Client: The target is a DUF1488 family protein from Caballeronia: MSADQRGVTFVLASKYGSVECTILRATLEACFWLPPNADDAKTLKIFHDGADRIQAIALRKLLAHPAARLELTTADFLRG

The starting antibody Fv, numbered sequentially along each chain, is: VH: QVQLVESGPGRVKPSQTLSLTCTVSGDSIIGGNNQWNWIRQPAGKELEWIGRIYFKGETGYNPSLKSRVTISVDRSKNEFSLTLNSVTAADTAVYFCGREGGHGFPDYWGQGTLVTVSS VL: AIQMTQSPSTLSASVGDRVTITCRASQDIYGFLAWYQQKPGKAPKLLIYDTSTLQSGVPTRFSGSGSGTEFTLTISSLQPDDFASYYCQQAVSEDTFGRGTKVEIK

Backbone model:
């Protein structure tokens, strides 16, 4: 698991094997209260605080559209 | 309308190989977003998931059967198959094939085929 | 592996009764839980997926609830067609079914 300017990249364990996932920085800012200029340490802390929800949403996206890699955007966390 | 039909011998001798085929109509095994499962049920017992083949031909198997099971696909016939090696009486069961939709659960099932392992 | 504990194993009920069946997972399954009905000699029929979403064509007397590790199937008023076995299944990892609950006539 790593943080950079794009976001946080992590491995999702699933019934389809291990899948590389990235949650975008913009998604963490919009949906998880990440400050706009947060350093990598703060970004990883915000990711860890939301990890259960992030994993559940990633798994739902994977089940709907199987892929070797996933990118989690703000659209994936919106509710109508 | 999606339909799945299991076929294969109804009886297999102990130590031999059980082979079953699921023929799919109304959907394509390769190129779709659906996953394809084998599940079995011994008489009066619980359902047991055997394994899955999903897009690009990747497979996952129940750990208790993994050493003996292979699932494969024939794209030209739109079929997927189960091979179970070294069978015993414990492998006597009704075998179902199933399509797993985007929600992650088998929603279309074949009628099932009974396989009896006996001399 | 995620273990699914289903209870009761057998339930006797009368037409019109409210029936409740429980499934417990050994770890959080994030609501990825389905319920199936199976009659003798038939394939299982999907009733509910994602905890509470009714499959098309399933009567509204069937409902599902729960979160985390504990989930419930409820039949609000049992009908003659509902005497069957019921199974839960999780979809987070390798698929695991509950052992089933047989609902039989009292």
């Amino acid at each position: 698991m790593s943080a950079d300017q794009r976001g946080v990249t992590f491995v999702l364990a699933s019934k389809y094997g291990s899948v590389e996932c990235t949650i975008l920085r913009a998604t963490l800012e919009a949906c998880f209260w990440l400050p706009p200029n947060a350093d990598d340490a703060k970004t990883l802390k915000i990711f860890h605080d939301g990890a259960d929800r992030i994993q559940a949403i990633a798994l739902r996206k994977l089940l709907a559209h199987p892929a070797a890699r996933l990118e989690l955007t703000t659209a994936d966390f919106l509710r109508g | 309308q999606v339909q799945l039909v299991e076929s294969g011998p109804g009886r297999v001798k102990p130590s031999q190989t059980l082979s079953l085929t699921c023929t799919v109509s109304g959907d394509s095994i390769i190129g779709g977003n659906n996953q394809w499962n084998w599940i079995r049920q011994p008489a009066g017992k619980e359902l047991e998931w055997i394994g899955r083949i999903y897009f690009k031909g990747e497979t996952g198997y129940n750990p208790s059967l993994k050493s003996r099971v292979t699932i494969s696909v024939d794209r030209s016939k739109n079929e997927f198959s189960l091979t179970l090696n070294s069978v015993t009486a414990a492998d006597t069961a009704v075998y179902f094939c199933g399509r797993e939709g985007g929600h992650g659960f088998p929603d279309y099932w074949g009628q099932g085929t009974l396989v009896t392992v006996s001399s | 592996a995620i273990q699914m504990t289903q209870s009761p194993s057998t339930l006797s009920a009368s037409v019109g009764d409210r029936v409740t069946i429980t499934c417990r997972a050994s770890q959080d399954i994030y609501g990825f839980l389905a319920w199936y009905q199976q009659k003798p000699g038939k394939a299982p029929k999907l009733l509910i997926y994602d905890t509470s979403t009714l499959q098309s064509g399933v009567p509204t007397r069937f409902s599902g609830s729960g979160s985390g590790t504990e989930f419930t199937l409820t039949i609000s008023s049992l009908q003659p067609d509902d005497f069957a076995s019921y199974y839960c299944q999780q979809a987070v990892s390798e698929d695991t079914f509950g052992r089933g609950t047989k609902v039989e006539i009292k």

Consultant: Every structure and outcome here is a computed prediction, not a laboratory measurement.

Client: Would I regret ordering proline in place of VH Phe55 and aspartate in place of VH Glu100?

Consultant: Probably; predicted binding gets far worse. In the parent, meaning the best design so far, VH Phe55 rests against target Pro66 and Ala67, while VH Glu100 forms a salt bridge with target Lys15 and a hydrogen bond to Tyr16. The variant cannot be placed reliably. Proline removes an aromatic surface and aspartate may fall short of those partners, so either could be responsible.

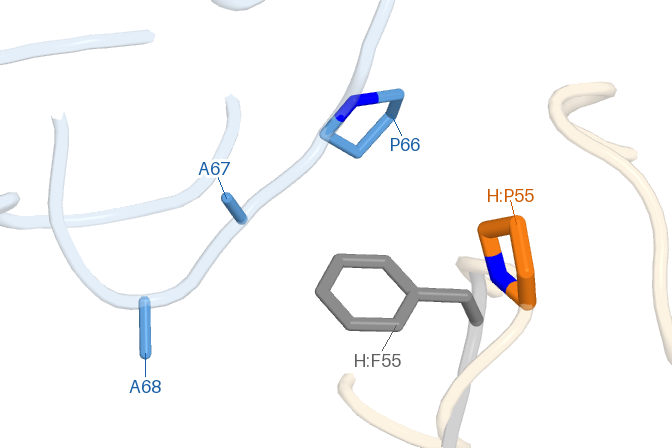
Proline (orange) in place of VH Phe55 (gray), overlaid on the parent's pose, with target Pro66, Ala67 and Ala68 (blue). Throughout, dashed lines are the polar contacts of just the one model drawn; the text counts only contacts that most of the models share.

Client: Would a variant with phenylalanine in place of VL Tyr30 and glutamate in place of VL Asp95 be preferred?

Consultant: No, the parent is predicted to bind better. Its VL Tyr30 lies against target Asp52 and Ala56, and VL Asp95 pairs with target Lys15. The new contacts are uncertain, but the missing hydroxyl or the longer acid may spoil the fit.

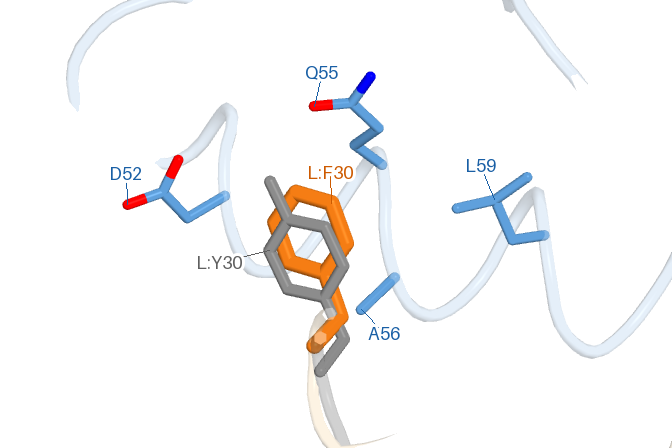
Phenylalanine in place of VL Tyr30, with target Asp52, Gln55, Ala56 and Leu59.

Client: Does isoleucine in place of VH Glu100, with tyrosine in place of VL Ser93, outperform the parent?

Consultant: No, it is predicted to underperform, and no dependable pose emerges. Isoleucine cannot supply glutamate's polar bonds to target Lys15 and Tyr16. Tyrosine also adds bulk where serine only grazes that lysine.

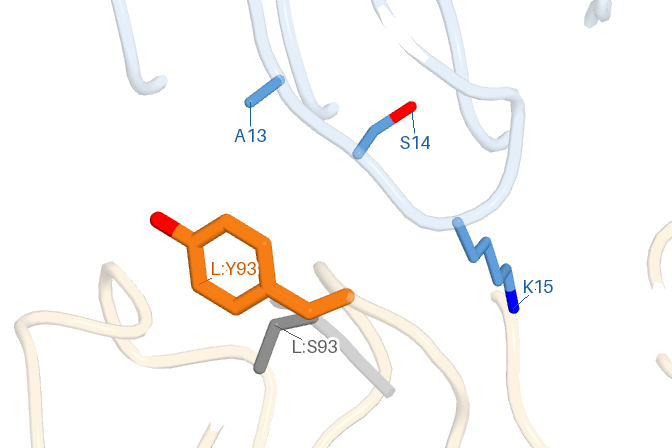
Tyrosine in place of VL Ser93, with target Ala13, Ser14 and Lys15.

Client: Would I regret glutamate in place of VH Gln35, tyrosine in place of VH Gly60 and alanine in place of VL Thr51?

Consultant: Probably; modelled binding falls sharply. VH Gln35 sits against target Tyr16, while the other two lack steady target contacts. With the variant's placement unresolved, the contacts cannot identify the cause.

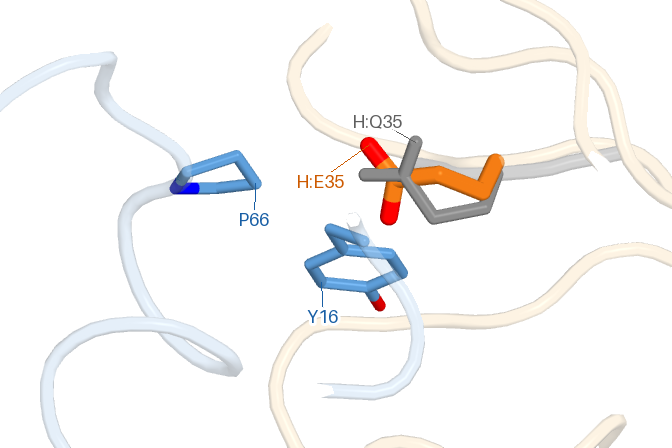
Glutamate in place of VH Gln35, overlaid on the parent's pose, with target Tyr16 and Pro66.

Client: Would you prefer phenylalanine in place of VH Tyr54 and threonine in place of VL Ser93 over the parent?

Consultant: No; neither design is predicted to bind better. The VH ring still meets target Tyr16 but loses its hydrogen bond to that residue's backbone, suggesting the bond is dispensable. The threonine only brushes target Ser14 and Lys15. The parent stays.

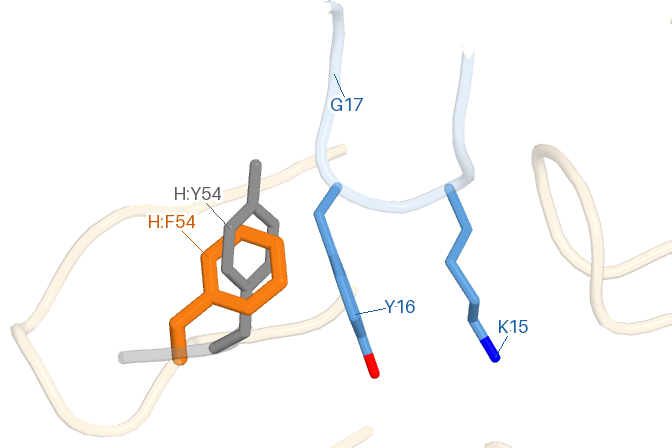
Phenylalanine in place of VH Tyr54, with target Lys15, Tyr16 and Gly17.

Client: Do phenylalanine in place of VH Arg52, tyrosine in place of VH Phe55 and tryptophan in place of VH Gly102 beat the parent?

Consultant: No, the variant is predicted to underperform badly, with no trustworthy pose. VH Arg52 lies against target Lys15 and Tyr16 and hydrogen-bonds to the lysine's backbone, a bond phenylalanine's ring cannot replace. Tryptophan might also crowd target Leu63 and Ala64, which the glycine skims.

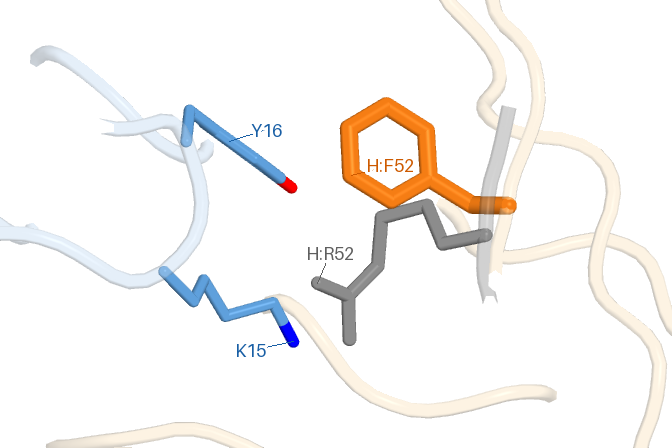
Phenylalanine in place of VH Arg52, overlaid on the parent's pose, with target Lys15 and Tyr16.

Client: Would I regret ordering tyrosine in place of both VH Gly60 and VH Phe105, plus leucine in place of VL Ser93?

Consultant: No, predicted binding improves, and this becomes the parent. Where glycine has no steady contact, VH Tyr60 meets target Tyr16 and Gly17 and hydrogen-bonds to the Tyr16 backbone. VL Leu93 settles against target Ala13 and Ser14, while VH Tyr105 stays off the target. Elsewhere, VH Tyr54 leaves target Tyr16 and, with VH Asn33, takes over target Pro66 from VH Phe55.

Fuller coverage of the target's Lys15 loop plausibly helps, though no edit is isolated. VH Tyr60 also appears in the fourth round's loss, so its companions matter.

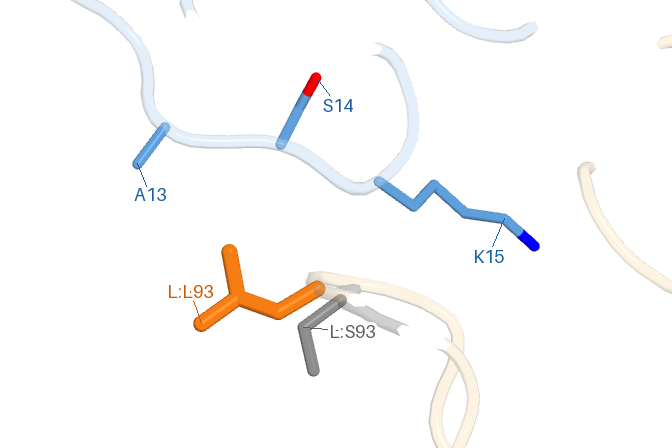
Leucine in place of VL Ser93, with target Ala13, Ser14 and Lys15.

Client: Would glutamate in place of VH Gln35, leucine in place of VH Tyr54 and valine in place of VL Ala91 be preferred?

Consultant: No; predicted binding is about equal, so the parent stays. VH Glu35 gains a hydrogen bond to target Tyr16 as VH Glu100 loses one. VH Leu54 keeps target Pro66 and picks up Tyr16 as VH Arg52 lets it go. These trades may cancel. Valine, like alanine, hardly reaches the target.

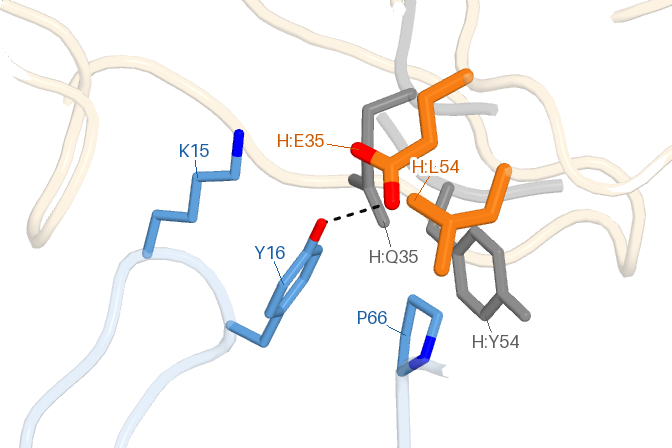
Glutamate in place of VH Gln35 and leucine in place of VH Tyr54, with target Lys15, Tyr16 and Pro66.

Client: Does phenylalanine in place of both VH Pro106 and VL Gln89 outperform the parent?

Consultant: Yes, it is predicted to bind better, and both edits carry forward. The contacts don't explain it: VL Gln89 only grazes target Lys15, and neither the proline nor either new ring steadily touches the target. Better packing between VH and VL is one possibility.

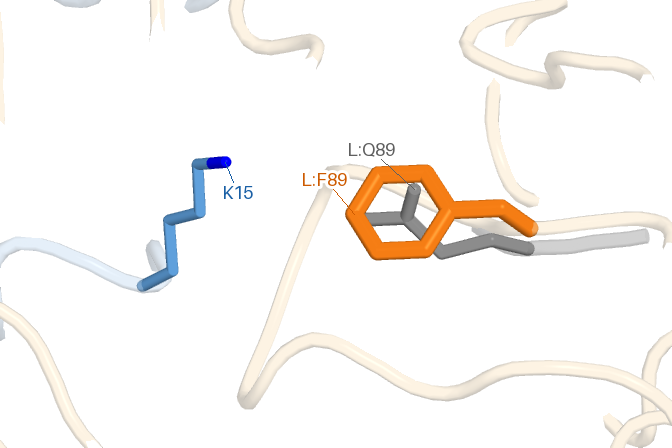
Phenylalanine in place of VL Gln89, with target Lys15.

Client: Is arginine in place of VH Gly104, with isoleucine in place of VL Leu93, something I'd regret?

Consultant: Probably; computed binding is far worse, and the pose is uncertain. The backbone of VH Gly104 hydrogen-bonds to target Lys15, so arginine may bring unwelcome bulk and positive charge beside it. Isoleucine branches nearer the backbone than leucine and may fit target Ala13 and Ser14 less well.

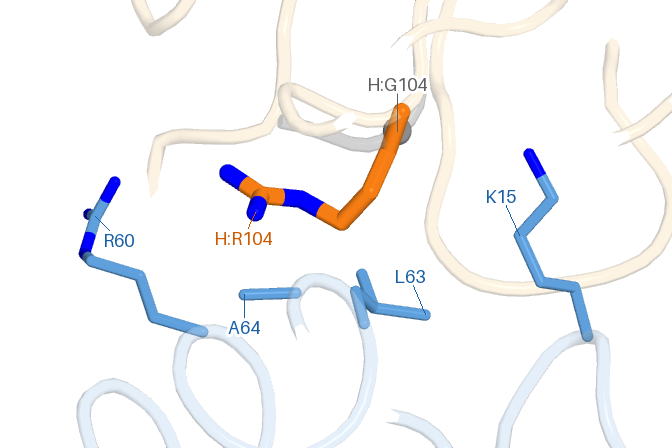
Arginine in place of VH Gly104, with target Lys15, Arg60, Leu63 and Ala64.

Client: Would you favor isoleucine in place of VH Arg52, serine in place of VH Gly102 and phenylalanine in place of VL Leu93?

Consultant: No, the parent is expected to bind far better. VH Ile52 loses arginine's hold on target Lys15 and Tyr16. VH Ser102 lacks the backbone hydrogen bond that glycine now makes with target Ala64, and VL Phe93 keeps target Ala13 but not Ser14. Any relief from removing a positive charge near the lysine seems outweighed.

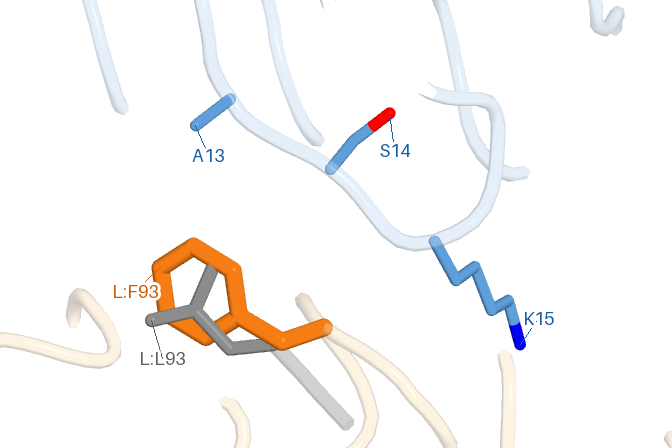
Phenylalanine in place of VL Leu93, with target Ala13, Ser14 and Lys15.

Client: Do serine in place of VH Arg52, aspartate in place of VL Ala91 and proline in place of VL Glu94 outperform the parent?

Consultant: No, the prediction puts them far behind, without a settled pose. Serine is probably too short to reproduce arginine's contacts with target Lys15 and Tyr16. Both original VL residues barely reach the target, but a new charge or a rigid proline could disturb their loop.

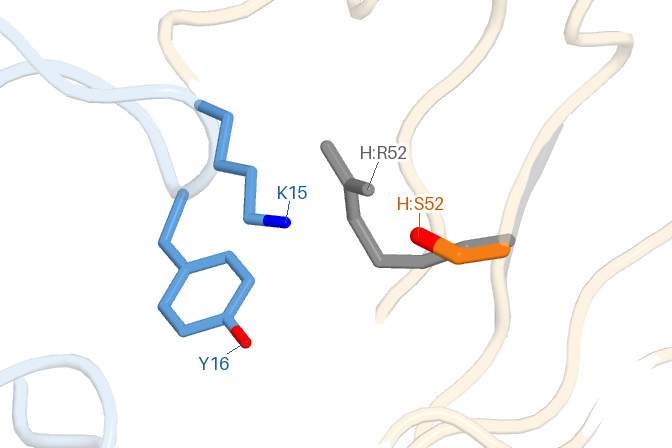
Serine in place of VH Arg52, overlaid on the parent's pose, with target Lys15 and Tyr16.

Client: Would I regret isoleucine in place of VH Asn33 and aspartate in place of VL Ala91?

Consultant: Probably; predicted binding drops steeply, and the new contacts are unclear. VH Asn33 touches target Pro66 and hydrogen-bonds to the Ala64 backbone, a bond isoleucine's side chain cannot make. Aspartate may also be poorly suited beside the target's hydrophobic Leu63.

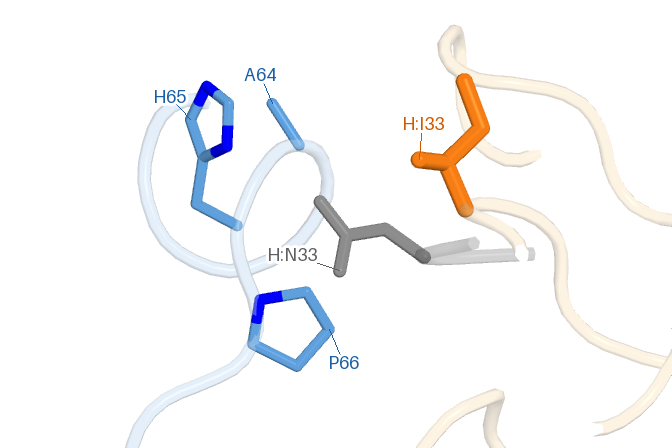
Isoleucine in place of VH Asn33, overlaid on the parent's pose, with target Ala64, His65 and Pro66.

Client: Would phenylalanine in place of VH Tyr60, asparagine in place of VL Asp50 and isoleucine in place of VL Leu93 be preferred?

Consultant: No, the parent binds far better in the prediction, and the variant has no reliable placement. Phenylalanine lacks a hydroxyl for the target's Tyr16 backbone, and neutral asparagine cannot keep the salt bridge to target Arg60. Either loss, or the isoleucine, could matter.

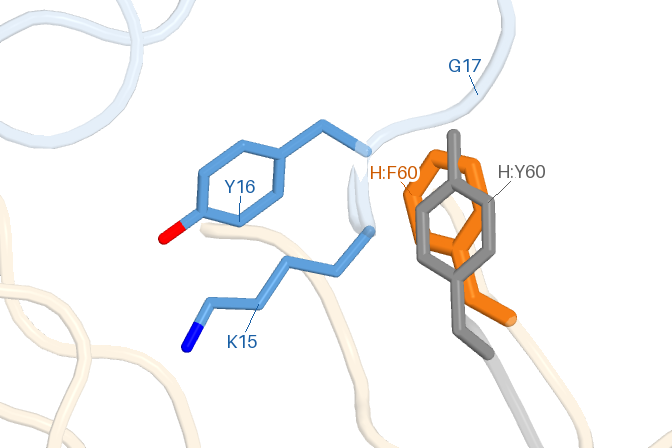
Phenylalanine in place of VH Tyr60, with target Lys15, Tyr16 and Gly17.

Client: Does glycine in place of VH Tyr60, with glutamate in place of VL Phe32, beat the parent?

Consultant: No, modelled binding is far weaker. Glycine gives up target Tyr16. VL Phe32 spans the target helix at Ala56, Leu59, Arg60 and Leu63, whereas glutamate keeps only Leu63, and the salt bridge from VL Asp50 also disappears. That largely nonpolar patch probably suits a ring better than a charge.

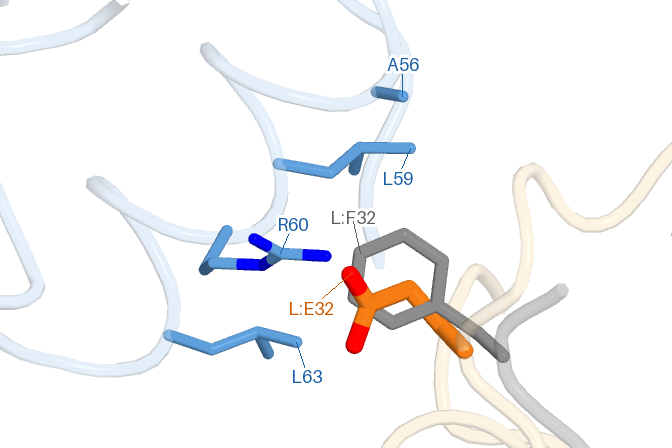
Glutamate in place of VL Phe32, with target Ala56, Leu59, Arg60 and Leu63.

Client: Would I regret methionine in place of VH Asn33, isoleucine in place of VL Leu93 and serine in place of VL Asp95?

Consultant: Probably; predicted binding gets much worse. The pose shifts, with VH Met33 meeting target Ala75 instead of Ala64 and Pro66. Both VL positions lose their contacts, including the salt bridge to target Lys15, and VH Tyr60 and VH Glu100 lose their hydrogen bonds to target Tyr16. The replaced residues may help hold the whole interface in register.

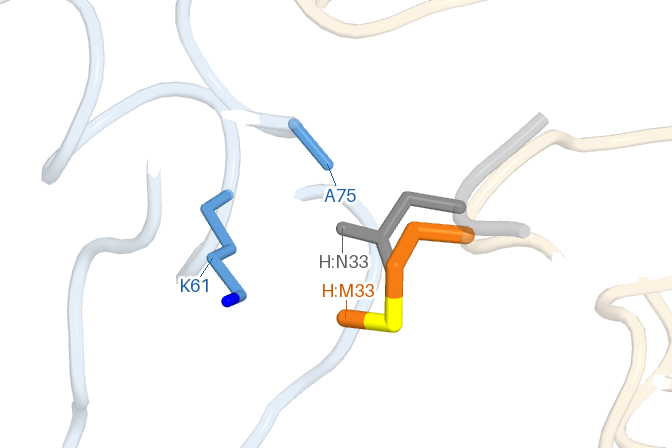
Methionine in place of VH Asn33, with the parent overlaid on the variant's pose, beside target Lys61 and Ala75.

Client: Would you prefer phenylalanine in place of VH Tyr60, tryptophan in place of VH His103 and methionine in place of VL Phe32?

Consultant: No, the parent is predicted to bind far better. VH Phe60 still touches target Tyr16 but loses the hydrogen bond, and VL Met32 keeps the helix contacts except target Ala56. Where histidine grazes target Arg60 and Leu63, VH Trp103 leans on Ala64, perhaps displacing VH Asn33, which loses target Ala64 and Pro66.

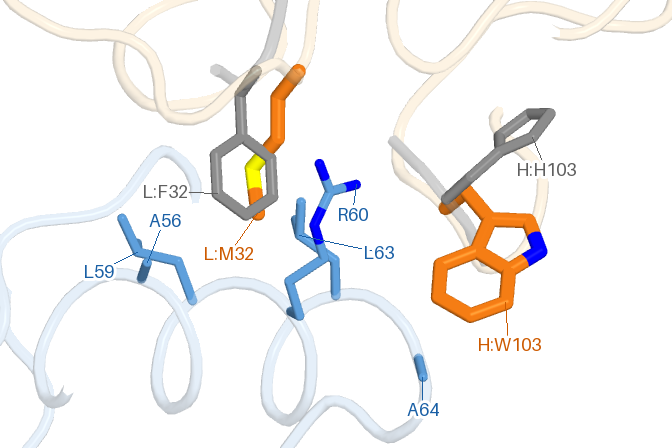
Methionine in place of VL Phe32 and tryptophan in place of VH His103, with target Ala56, Leu59, Arg60, Leu63 and Ala64.

Client: Which design comes out best?

Consultant: The ninth round's, carrying VH Tyr60, Tyr105 and Phe106 with VL Phe89 and Leu93. It is predicted to bind far better than the start, with moderate confidence in its interface: VH: QVQLVESGPGRVKPSQTLSLTCTVSGDSIIGGNNQWNWIRQPAGKELEWIGRIYFKGETYYNPSLKSRVTISVDRSKNEFSLTLNSVTAADTAVYFCGREGGHGYFDYWGQGTLVTVSS VL: AIQMTQSPSTLSASVGDRVTITCRASQDIYGFLAWYQQKPGKAPKLLIYDTSTLQSGVPTRFSGSGSGTEFTLTISSLQPDDFASYYCFQAVLEDTFGRGTKVEIK

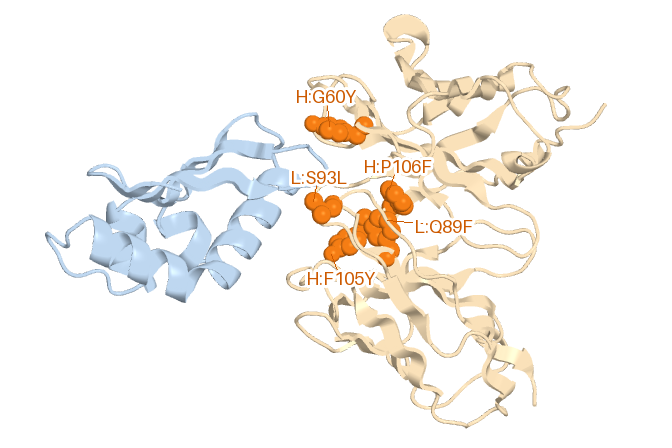
The final complex, with the target pale blue, the binder pale orange and side chains that differ from the start as orange spheres.

Client: What does this target want from a binder?

Consultant: The predictions favor surrounding target Lys15 and Tyr16. That means acids at VH Glu100 and VL Asp95, backbone hydrogen bonds from VH Gly104 and VL Val92, and side chains that bond to the target's backbone at VH Arg52 and VH Tyr60. VL Leu93 covers the neighboring target Ala13 and Ser14.

Along the target helix, they favor aromatic rings at VL Tyr30 and VL Phe32, with VL Asp50 opposite target Arg60. Near target Ala64, they favor polar VH Asn33 and tiny VH Gly102. VH Phe106 and VL Phe89 appear to help indirectly as a pair, while VH Tyr54 seems to tolerate phenylalanine or leucine.

They argue against removing those salt bridges and hydrogen bonds, enlarging VH Gly102 or VH Gly104, or putting an acid at VL Phe32 or VL Ala91. Every round combines edits, so each single-position preference remains an inference.